# Fitting a nanobody to a PrtN family pyocin activator

The nanobody covered a surface made of two helical stretches and their neighbouring loops and strands, with hydrophobic side chains on one side and exposed backbone on the other. This surface belonged to a pyocin activator PrtN family protein from Pseudomonadota, and the sequence used may be just one domain of it.

Target sequence: MSISLREAFLDAILDGTLGKGLLVTRQEVIALFPGFSENYKKVFLSNSEMSTATHSPTYKKFTQRVSDGIYRVHPQVLVERLSEREQQLAG

Starting nanobody: QLQLVESGGGLVQAGGSLRLSCTASGSANYMGWFRQGPGKEREFVAVISTSDGSTYYVDSVKGRFTISRDNAKNTLYLQMNSLKSEDTAVYYCAAFGLIGGISGLYWGKGTRVTVSS

Folding the sequences together gives this model.
Amino acid sequence: MSISLREAFLDAILDGTLGKGLLVTRQEVIALFPGFSENYKKVFLSNSEMSTATHSPTYKKFTQRVSDGIYRVHPQVLVERLSEREQQLAG
Amino acid sequence: QLQLVESGGGLVQAGGSLRLSCTASGSANYMGWFRQGPGKEREFVAVISTSDGSTYYVDSVKGRFTISRDNAKNTLYLQMNSLKSEDTAVYYCAAFGLIGGISGLYWGKGTRVTVSS
């Protein structure tokens, strides 16, 4: 079963292979995930950006731009991904 | 295998302060506080990266709450100032991400904070 870019991205952060603290860069995403198209990787962080009005994450919206090409990942989705991984292993 | 024990909760008047503590039996690359208010889902409050000390807070507590860690005591703190009734919740300590080279998630039992007006 193939995994989504979202799953691969969150797993890489959790496993310590991507990012510094909660910060990740567009260039890191482009460089790391060879199974996904360049165009999709280039826009992944910006397309996942939370509304500036809410700053509350959803499944699809969970980044916050801090400067050009640099995004913070909301900790809630990291915790949710770990819970998903635990359920998948048990199932 | 990582144990987290919270303390410091209690009843406090609006405008007051509390400091929560969480003693950990080990470390993770992220440690933080989440809270669950009456009839609500558990929500993120604050996190610290243990690798570089950087912090991040939910907007509603920014400027009022401070997360910190004492590495020698393996203890996480949440200093809560200017408390509001909206801060009433059970506060949970969490450790997540890399724990001994393996990704995981551990929660404490929680400590109750009640802010009276």

All structures and binding outcomes here were predicted by computer rather than measured. Numbering runs sequentially along each chain and follows no antibody scheme. Each trial made one or more replacements in the parent sequence, meaning the best design up to that point, and only improvements were carried forward.

## The helical patch and the loop beside it

Trial 1 made F96M, at a binder phenylalanine that lay against the target's Leu78, Val79 and Leu82. Set against the parent sequence, the variant was predicted to bind more weakly. Met96 reached only Val79, and the binder's Leu105 lost its own contact there. A flexible chain probably covered this hydrophobic patch less well than a broad ring.

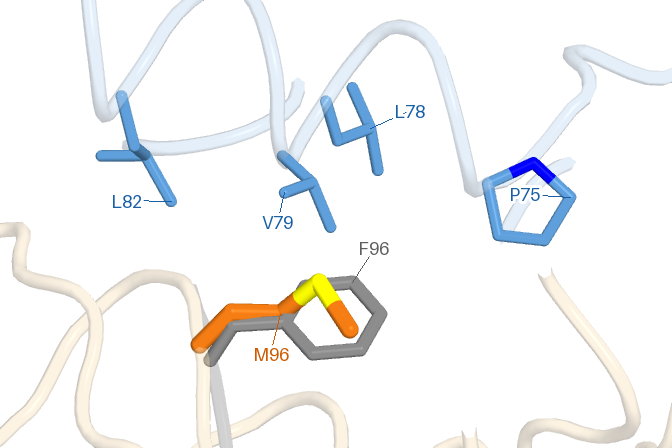
F96M, with the old side chain gray, the new one orange, and target residues Pro75, Leu78, Val79 and Leu82 blue. Each close-up shows one of several predicted models, with close polar atoms joined by dashes; the text goes by what most predictions agree on, which may be fewer bonds.

Trial 2, F96V+L105S, changed the same ring along with Leu105, which rested on target Val79 and Leu82. The modelled effect was reduced target engagement. Val96 kept only Val79, and Ser105 just grazed Leu82. Lost hydrophobic coverage was the likely cause, though the cost could not be divided between the replacements.

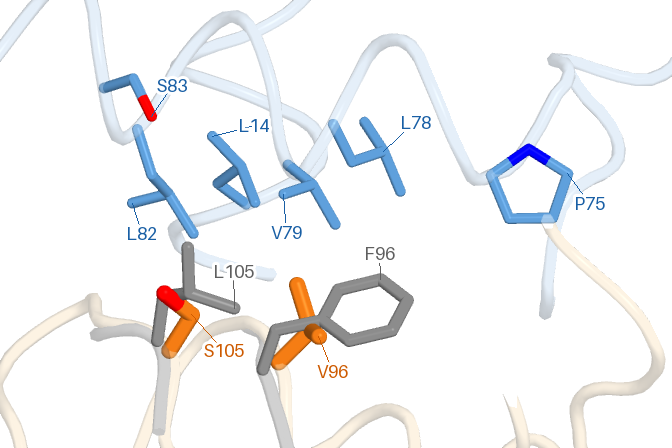
F96V+L105S beside target Leu78, Val79 and Leu82.

Trial 3 was Y30F+S49K+Y56W. The binder's Tyr30 sat on target Gly21 and Leu22 and hydrogen-bonded to the Gly21 backbone, while Ser49 only brushed Gly21. Its Tyr56 covered target Leu22, Arg72 and Pro75 and hydrogen-bonded to Gln64. With these replacements in place, the binder was expected to underperform the parent sequence by a wide margin. Lys49 settled against Gly21, but both tyrosine hydrogen bonds disappeared and Trp56 missed Pro75, losses that plausibly outweighed the gain.

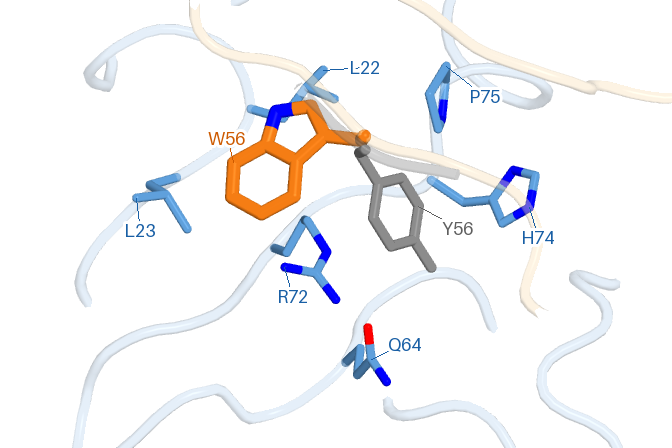
Y56W among target Leu22, Gln64, Arg72 and Pro75.

Trial 4, F96Y+G97L, altered the ring on the helical patch and the adjacent glycine, which skimmed target Leu14 and Leu82. Predicted binding was far weaker than for the parent sequence, and the binder could not be placed reliably. A buried hydroxyl or crowding by the leucine might have been responsible, but there were no trustworthy contacts to check.

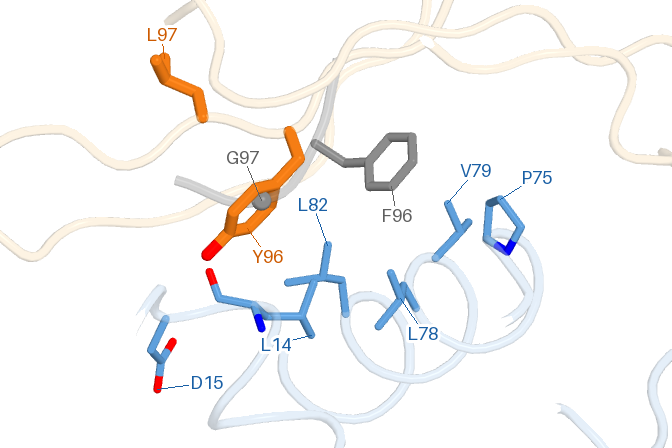
F96Y+G97L laid onto the parent pose, near target Leu14, Leu78, Val79 and Leu82.

Trial 5 made D52E, lengthening a binder aspartate that scarcely reached target Lys20 and Gly21. Computed target engagement was comparable to that of the parent sequence. Glu52 leaned on Lys20 and hydrogen-bonded to the Gly21 backbone, but the cost of ordering and desolvating a flexible acid may have cancelled the benefit.

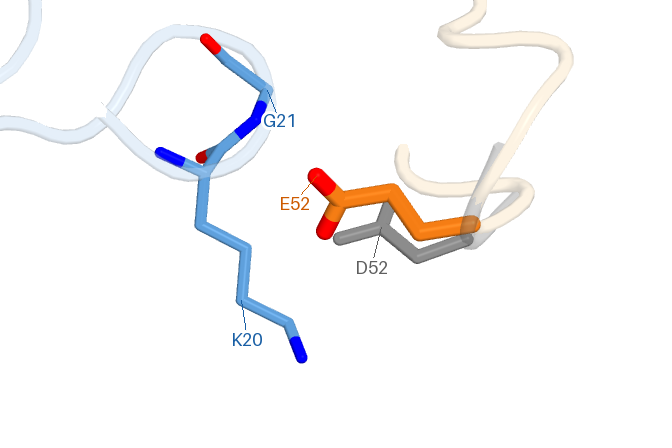
D52E next to target Lys20 and Gly21.

## Around the target's Asp15 and Gly21

Trial 6 was S103T, at a binder serine that hydrogen-bonded to target Asp15 and the Leu14 backbone. With threonine in place, the modelled binder appeared to match the parent sequence. Thr103 kept the Asp15 bond and exchanged the backbone bond for packing against Leu14 and Leu82, apparently an even trade.

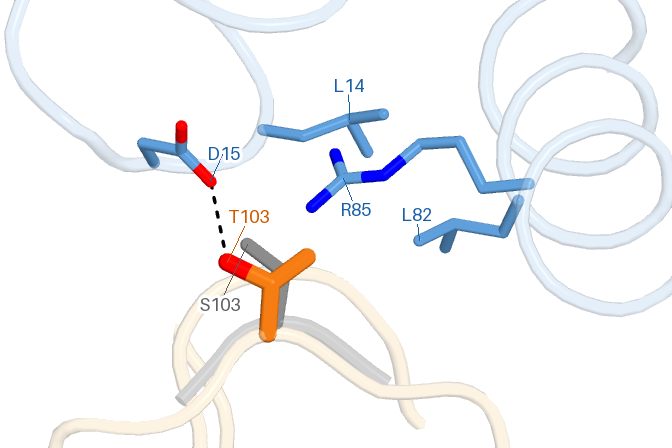
S103T with target Leu14, Asp15, Leu82 and Arg85.

Trial 7, S49Y+L98R, replaced the serine at the edge of target Gly21 and a leucine that rested on target Asp15. This variant was predicted to bind more tightly, and it became the parent sequence. Tyr49 packed against Gly21 and Arg98 stayed on Asp15, although binder Val47 and Asp59 lost their packing with target Pro75 and His55, respectively. Fuller coverage of the glycine or a positive charge near the aspartate could have helped, but no salt bridge appeared and neither replacement was tested alone.

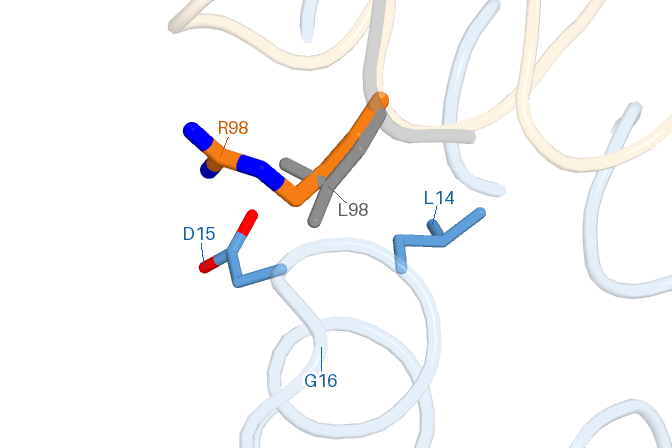
L98R alongside target Leu14, Asp15 and Gly16.

Trial 8 made S103E, again at the serine bonded to target Leu14 and Asp15. Predicted engagement fell sharply relative to the new parent sequence. Glu103 formed a salt bridge with target Arg85, but it lost both hydrogen bonds and brought its negative charge close to Asp15. The backbone bond from binder Phe44 to target Gln76 also went. Repulsion and lost bonds probably cost more than the salt bridge repaid.

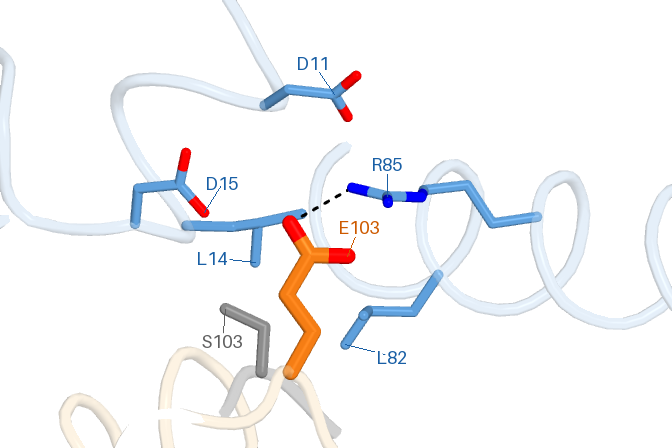
S103E among target Asp11, Leu14, Asp15 and Arg85.

Trial 9, F96R+R98Y+S103T, changed the ring on the helical patch and the two binder residues that met target Asp15. With all three in place, the binder was expected to fall far short of the parent sequence, and no dependable complex emerged. Since S103T had been tolerated earlier, suspicion fell on the other two, particularly the charge introduced at a hydrophobic site.

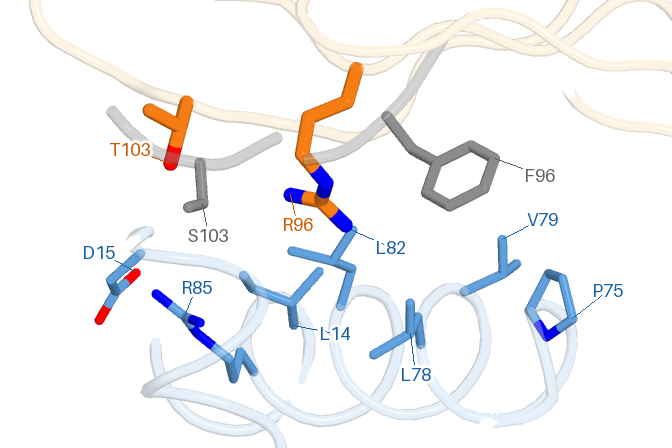
F96R+S103T overlaid on the parent pose, with target Leu14, Asp15, Val79 and Leu82.

Trial 10 made Y49L, at the tyrosine lying on target Gly21. Compared with the parent sequence, the variant was computed to bind more tightly, so Leu49 was carried forward with Arg98. The leucine touched both Gly21 and Leu22, suggesting that its branched shape suited this loop better than the ring had.

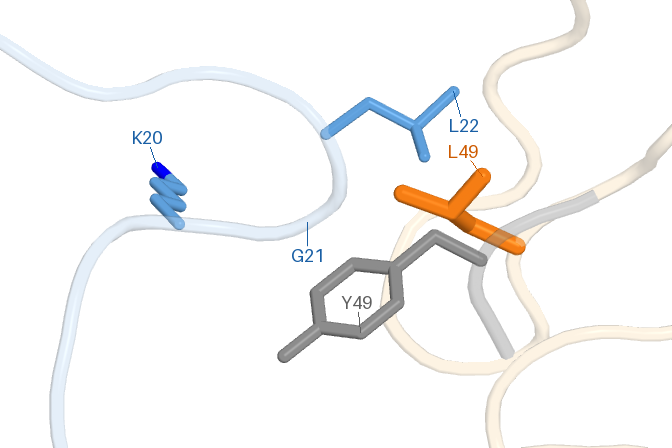
Y49L against target Lys20, Gly21 and Leu22.

## The rim near the target's Ile13 and Leu82

Trial 11 was N29R, at a binder asparagine with no lasting target contact. Modelled engagement stayed level with the parent sequence. Arg29 hydrogen-bonded to the target's Ile13 backbone and lay against Gly16, and binder Arg98 gained a backbone bond to Leu14. Meanwhile binder Leu49 lost target Leu22 and Phe96 traded Leu82 for Leu78, so gains and losses may have balanced.

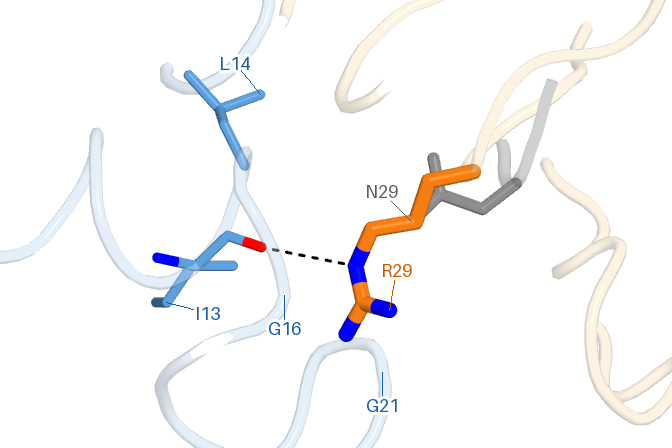
N29R near target Ile13, Leu14, Gly16 and Gly21.

Trial 12, N29R+G104R, paired that replacement with one at a glycine that only grazed target Leu82. Carrying both arginines, the binder was predicted to do far worse than the parent sequence and had no reliable placement. Because N29R alone had been neutral, G104R was the likelier cause.

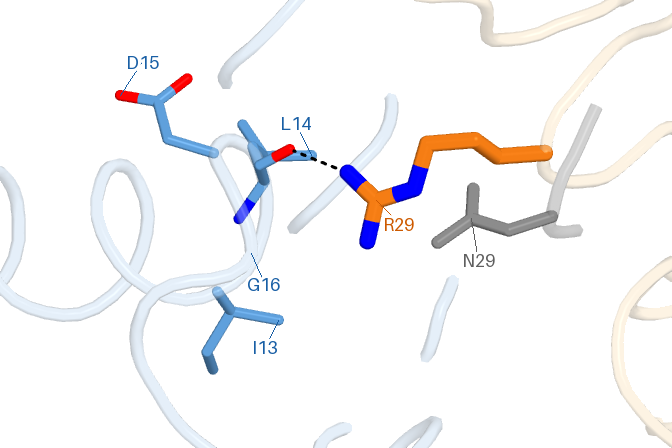
N29R beside target Ile13, Leu14, Asp15 and Gly16.

Trial 13 was G97A+R98Y+S103T. Binder Gly97 had skimmed target Leu14 and Leu82, Arg98 had rested on Asp15, and Ser103 had bonded to Leu14 and Asp15. The variant's expected binding was much weaker than that of the parent sequence, with an arrangement too uncertain to interpret. Position 97 may have had little room for a side chain, but R98Y, shared with trial 9, was an equally plausible cause.

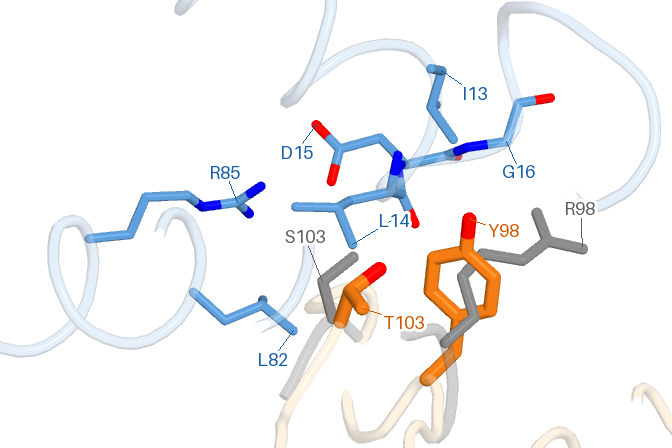
R98Y+S103T laid onto the parent pose, near target Leu14, Asp15 and Leu82.

Trial 14 made G104R alone, at the glycine bordering target Leu82. Computed engagement was greatly reduced relative to the parent sequence. Arg104 still hardly touched Leu82, while binder Phe44 lost its backbone bond to target Gln76 and Tyr56 came off Leu22. These distant changes suggested that the binder had shifted in this sequence background, though the local contacts did not explain why.

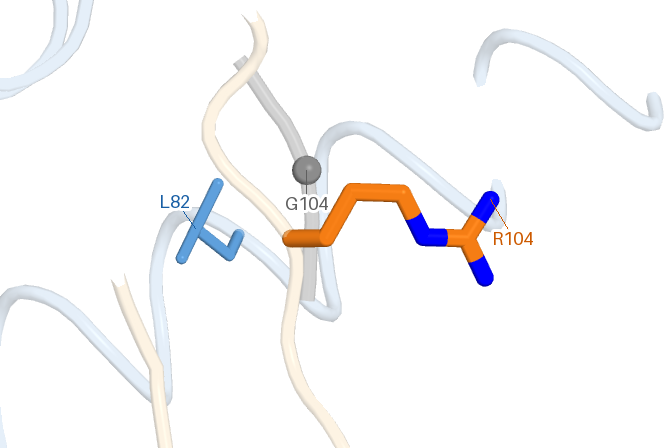
G104R next to target Leu82.

Trial 15, N29R+L49S+G100D, changed two residues without steady target contacts, plus the leucine on target Gly21 and Leu22. With these in place, the binder was predicted to outbind the parent sequence, and all three were kept.

Arg29 now hydrogen-bonded to the backbones of target Ile13, Leu18 and Gly19, a job that suits arginine's spread of donor groups. Binder Tyr30 gained Ile13, Arg98 gained a backbone bond to Leu14, and Phe96 moved from Leu82 to Leu78. Ser49 only brushed Gly21, and Asp100 made no stable contact. The smaller serine may have let the loop seat differently, or Asp100 may have shaped the binder's own loop, but the credit belonged to the combination.

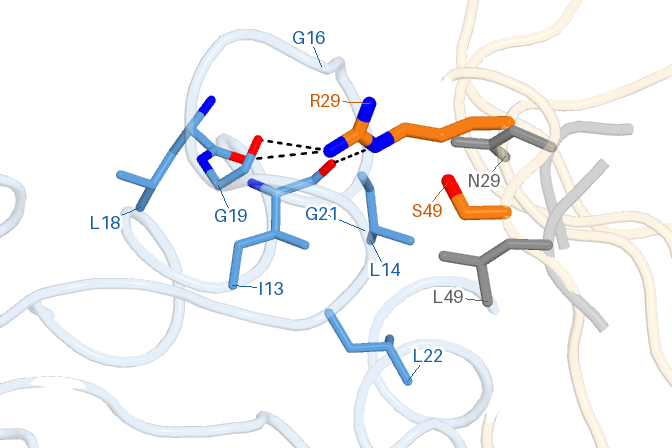
N29R+L49S with target Ile13, Gly16, Leu18, Gly19 and Gly21.

## Across the target's Leu22 and its flanks

Trial 16 was S54R+Y56E. Binder Ser54 had barely reached target Gly21, whereas Tyr56 had covered Leu22, Arg72 and Pro75 and bonded to Gln64. Against the updated parent sequence, the variant was modelled as a weaker binder. Arg54 lay along Lys20 and Gly21, and Glu56 formed a salt bridge with Arg72, but the Pro75 and Gln64 contacts vanished. Tryptophan had lost the same ones, suggesting that tyrosine's shape and hydroxyl mattered here.

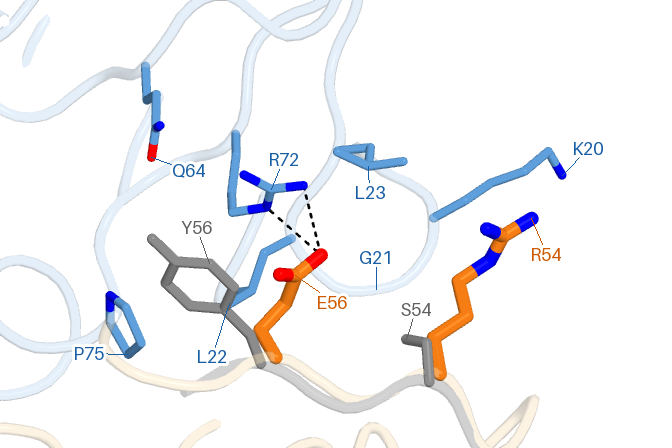
S54R+Y56E among target Lys20, Gly21, Gln64, Arg72 and Pro75.

Trial 17 made Y30W+V47R+R98K. Binder Tyr30 had nestled among target Ile13, Gly21, Leu22 and Leu78, Val47 had grazed Leu22 and Pro75, and Arg98 had bonded to the Leu14 and Asp15 backbones. Predicted engagement dropped far below that of the parent sequence, leaving no credible binding geometry. An oversized ring or a charge beside hydrophobic residues could have been at fault, but the effects were not separable.

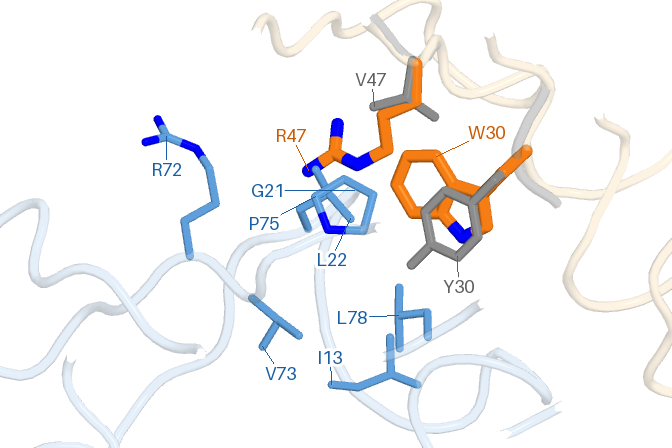
Y30W+V47R overlaid on the parent pose, with target Ile13, Gly21, Leu22 and Pro75.

Trial 18, R29L+R98L+G104R, replaced both arginines that bonded to the target backbone, along with the glycine near target Leu82. So altered, the binder was expected to match the parent sequence, which was retained. Leu29 made only glancing contacts and Arg104 stayed marginal. Leu98 kept the backbone-to-backbone bond with Leu14, while binder Asp52 and Ser103 gained packing on target Lys20 and Leu14, respectively. The contacts did not really explain why G104R was tolerated here, although removing two other positive charges may have mattered.

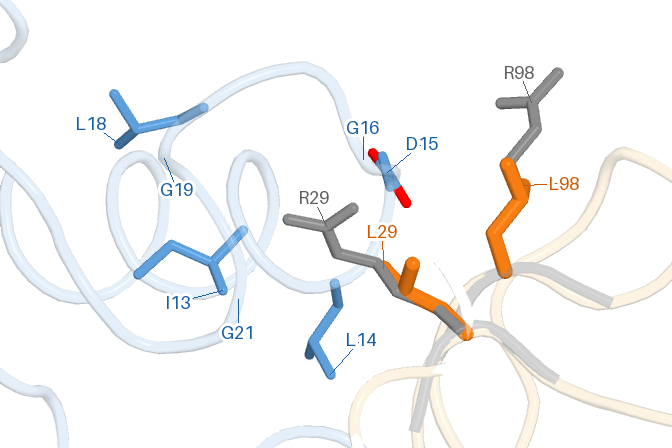
R29L+R98L beside target Ile13, Leu14, Asp15 and Gly16.

Trial 19, Y30W+F96Y+L105I, changed the tyrosine bonded to target Gly21, the phenylalanine on Leu78 and Val79, and the leucine on Val79 and Leu82. The variant was predicted to bind far more weakly than the parent sequence and could not be positioned with confidence. Both Y30W and F96Y had appeared in earlier heavy losses, hinting at tight constraints on these rings, though neither was tried alone.

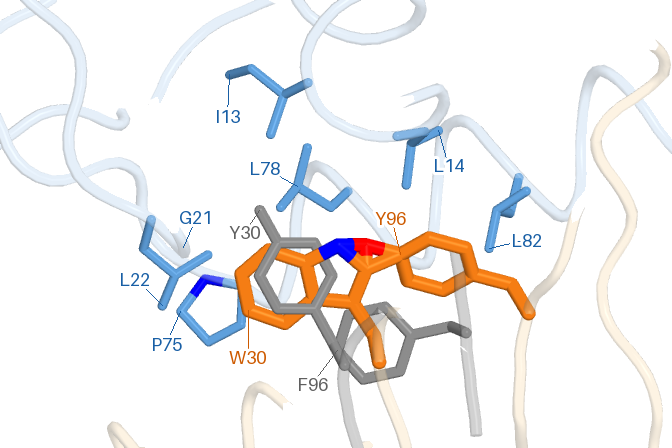
Y30W+F96Y laid onto the parent pose, near target Ile13, Gly21, Leu22 and Leu78.

## What this surface asked of a binder

The best design came from trial 15 and carried N29R+L98R+G100D relative to the start, with position 49 back at serine. Its predicted binding was far better than the starting nanobody's, and its interface was modelled with confidence.

Final nanobody: QLQLVESGGGLVQAGGSLRLSCTASGSARYMGWFRQGPGKEREFVAVISTSDGSTYYVDSVKGRFTISRDNAKNTLYLQMNSLKSEDTAVYYCAAFGRIDGISGLYWGKGTRVTVSS

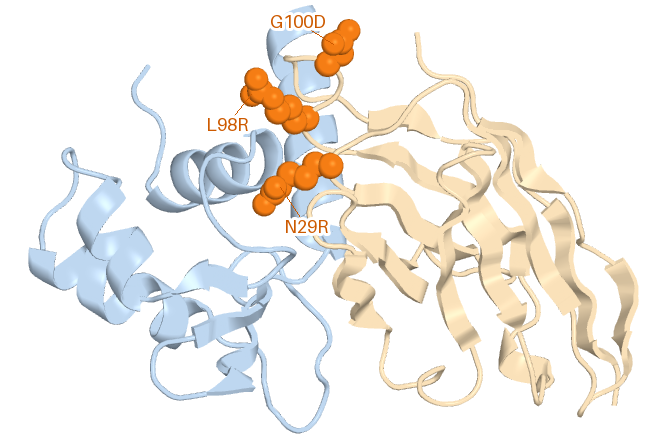
The whole final complex, with the target pale blue, the binder pale orange, and side chains that differ from the start as orange spheres.

The predictions favored hydrophobic cover for the target's Leu78, Val79 and Leu82, supplied by binder Phe96 and Leu105 with support from Phe34 and Trp107. Every variant that changed Phe96 fared worse. They also favored tyrosines at binder positions 30 and 56, each combining ring packing with a hydrogen bond, although these were only changed in combinations. Binder Phe44 on target His74, Pro75 and Gln76, and Asp59 on His55, completed that side but were never varied.

Near target Asp15, the predictions favored a small hydroxyl side chain, serine or threonine, at binder position 103. Arginines at 29 and 98 suited the exposed target backbone from Ile13 to Gly19, but they were adopted only alongside other replacements, and one variant held level without either.

The replacements to avoid, by these predictions, were glutamate at 103, smaller or more polar residues at 96 and, less certainly, tryptophan at 30, tyrosine at 98 or added bulk at 97. Arginine at 104 was risky and depended on its background. New salt bridges did not rescue variants that gave up existing hydrogen bonds, so the predictions favored keeping the aromatic core intact and adding backbone contacts around its rim.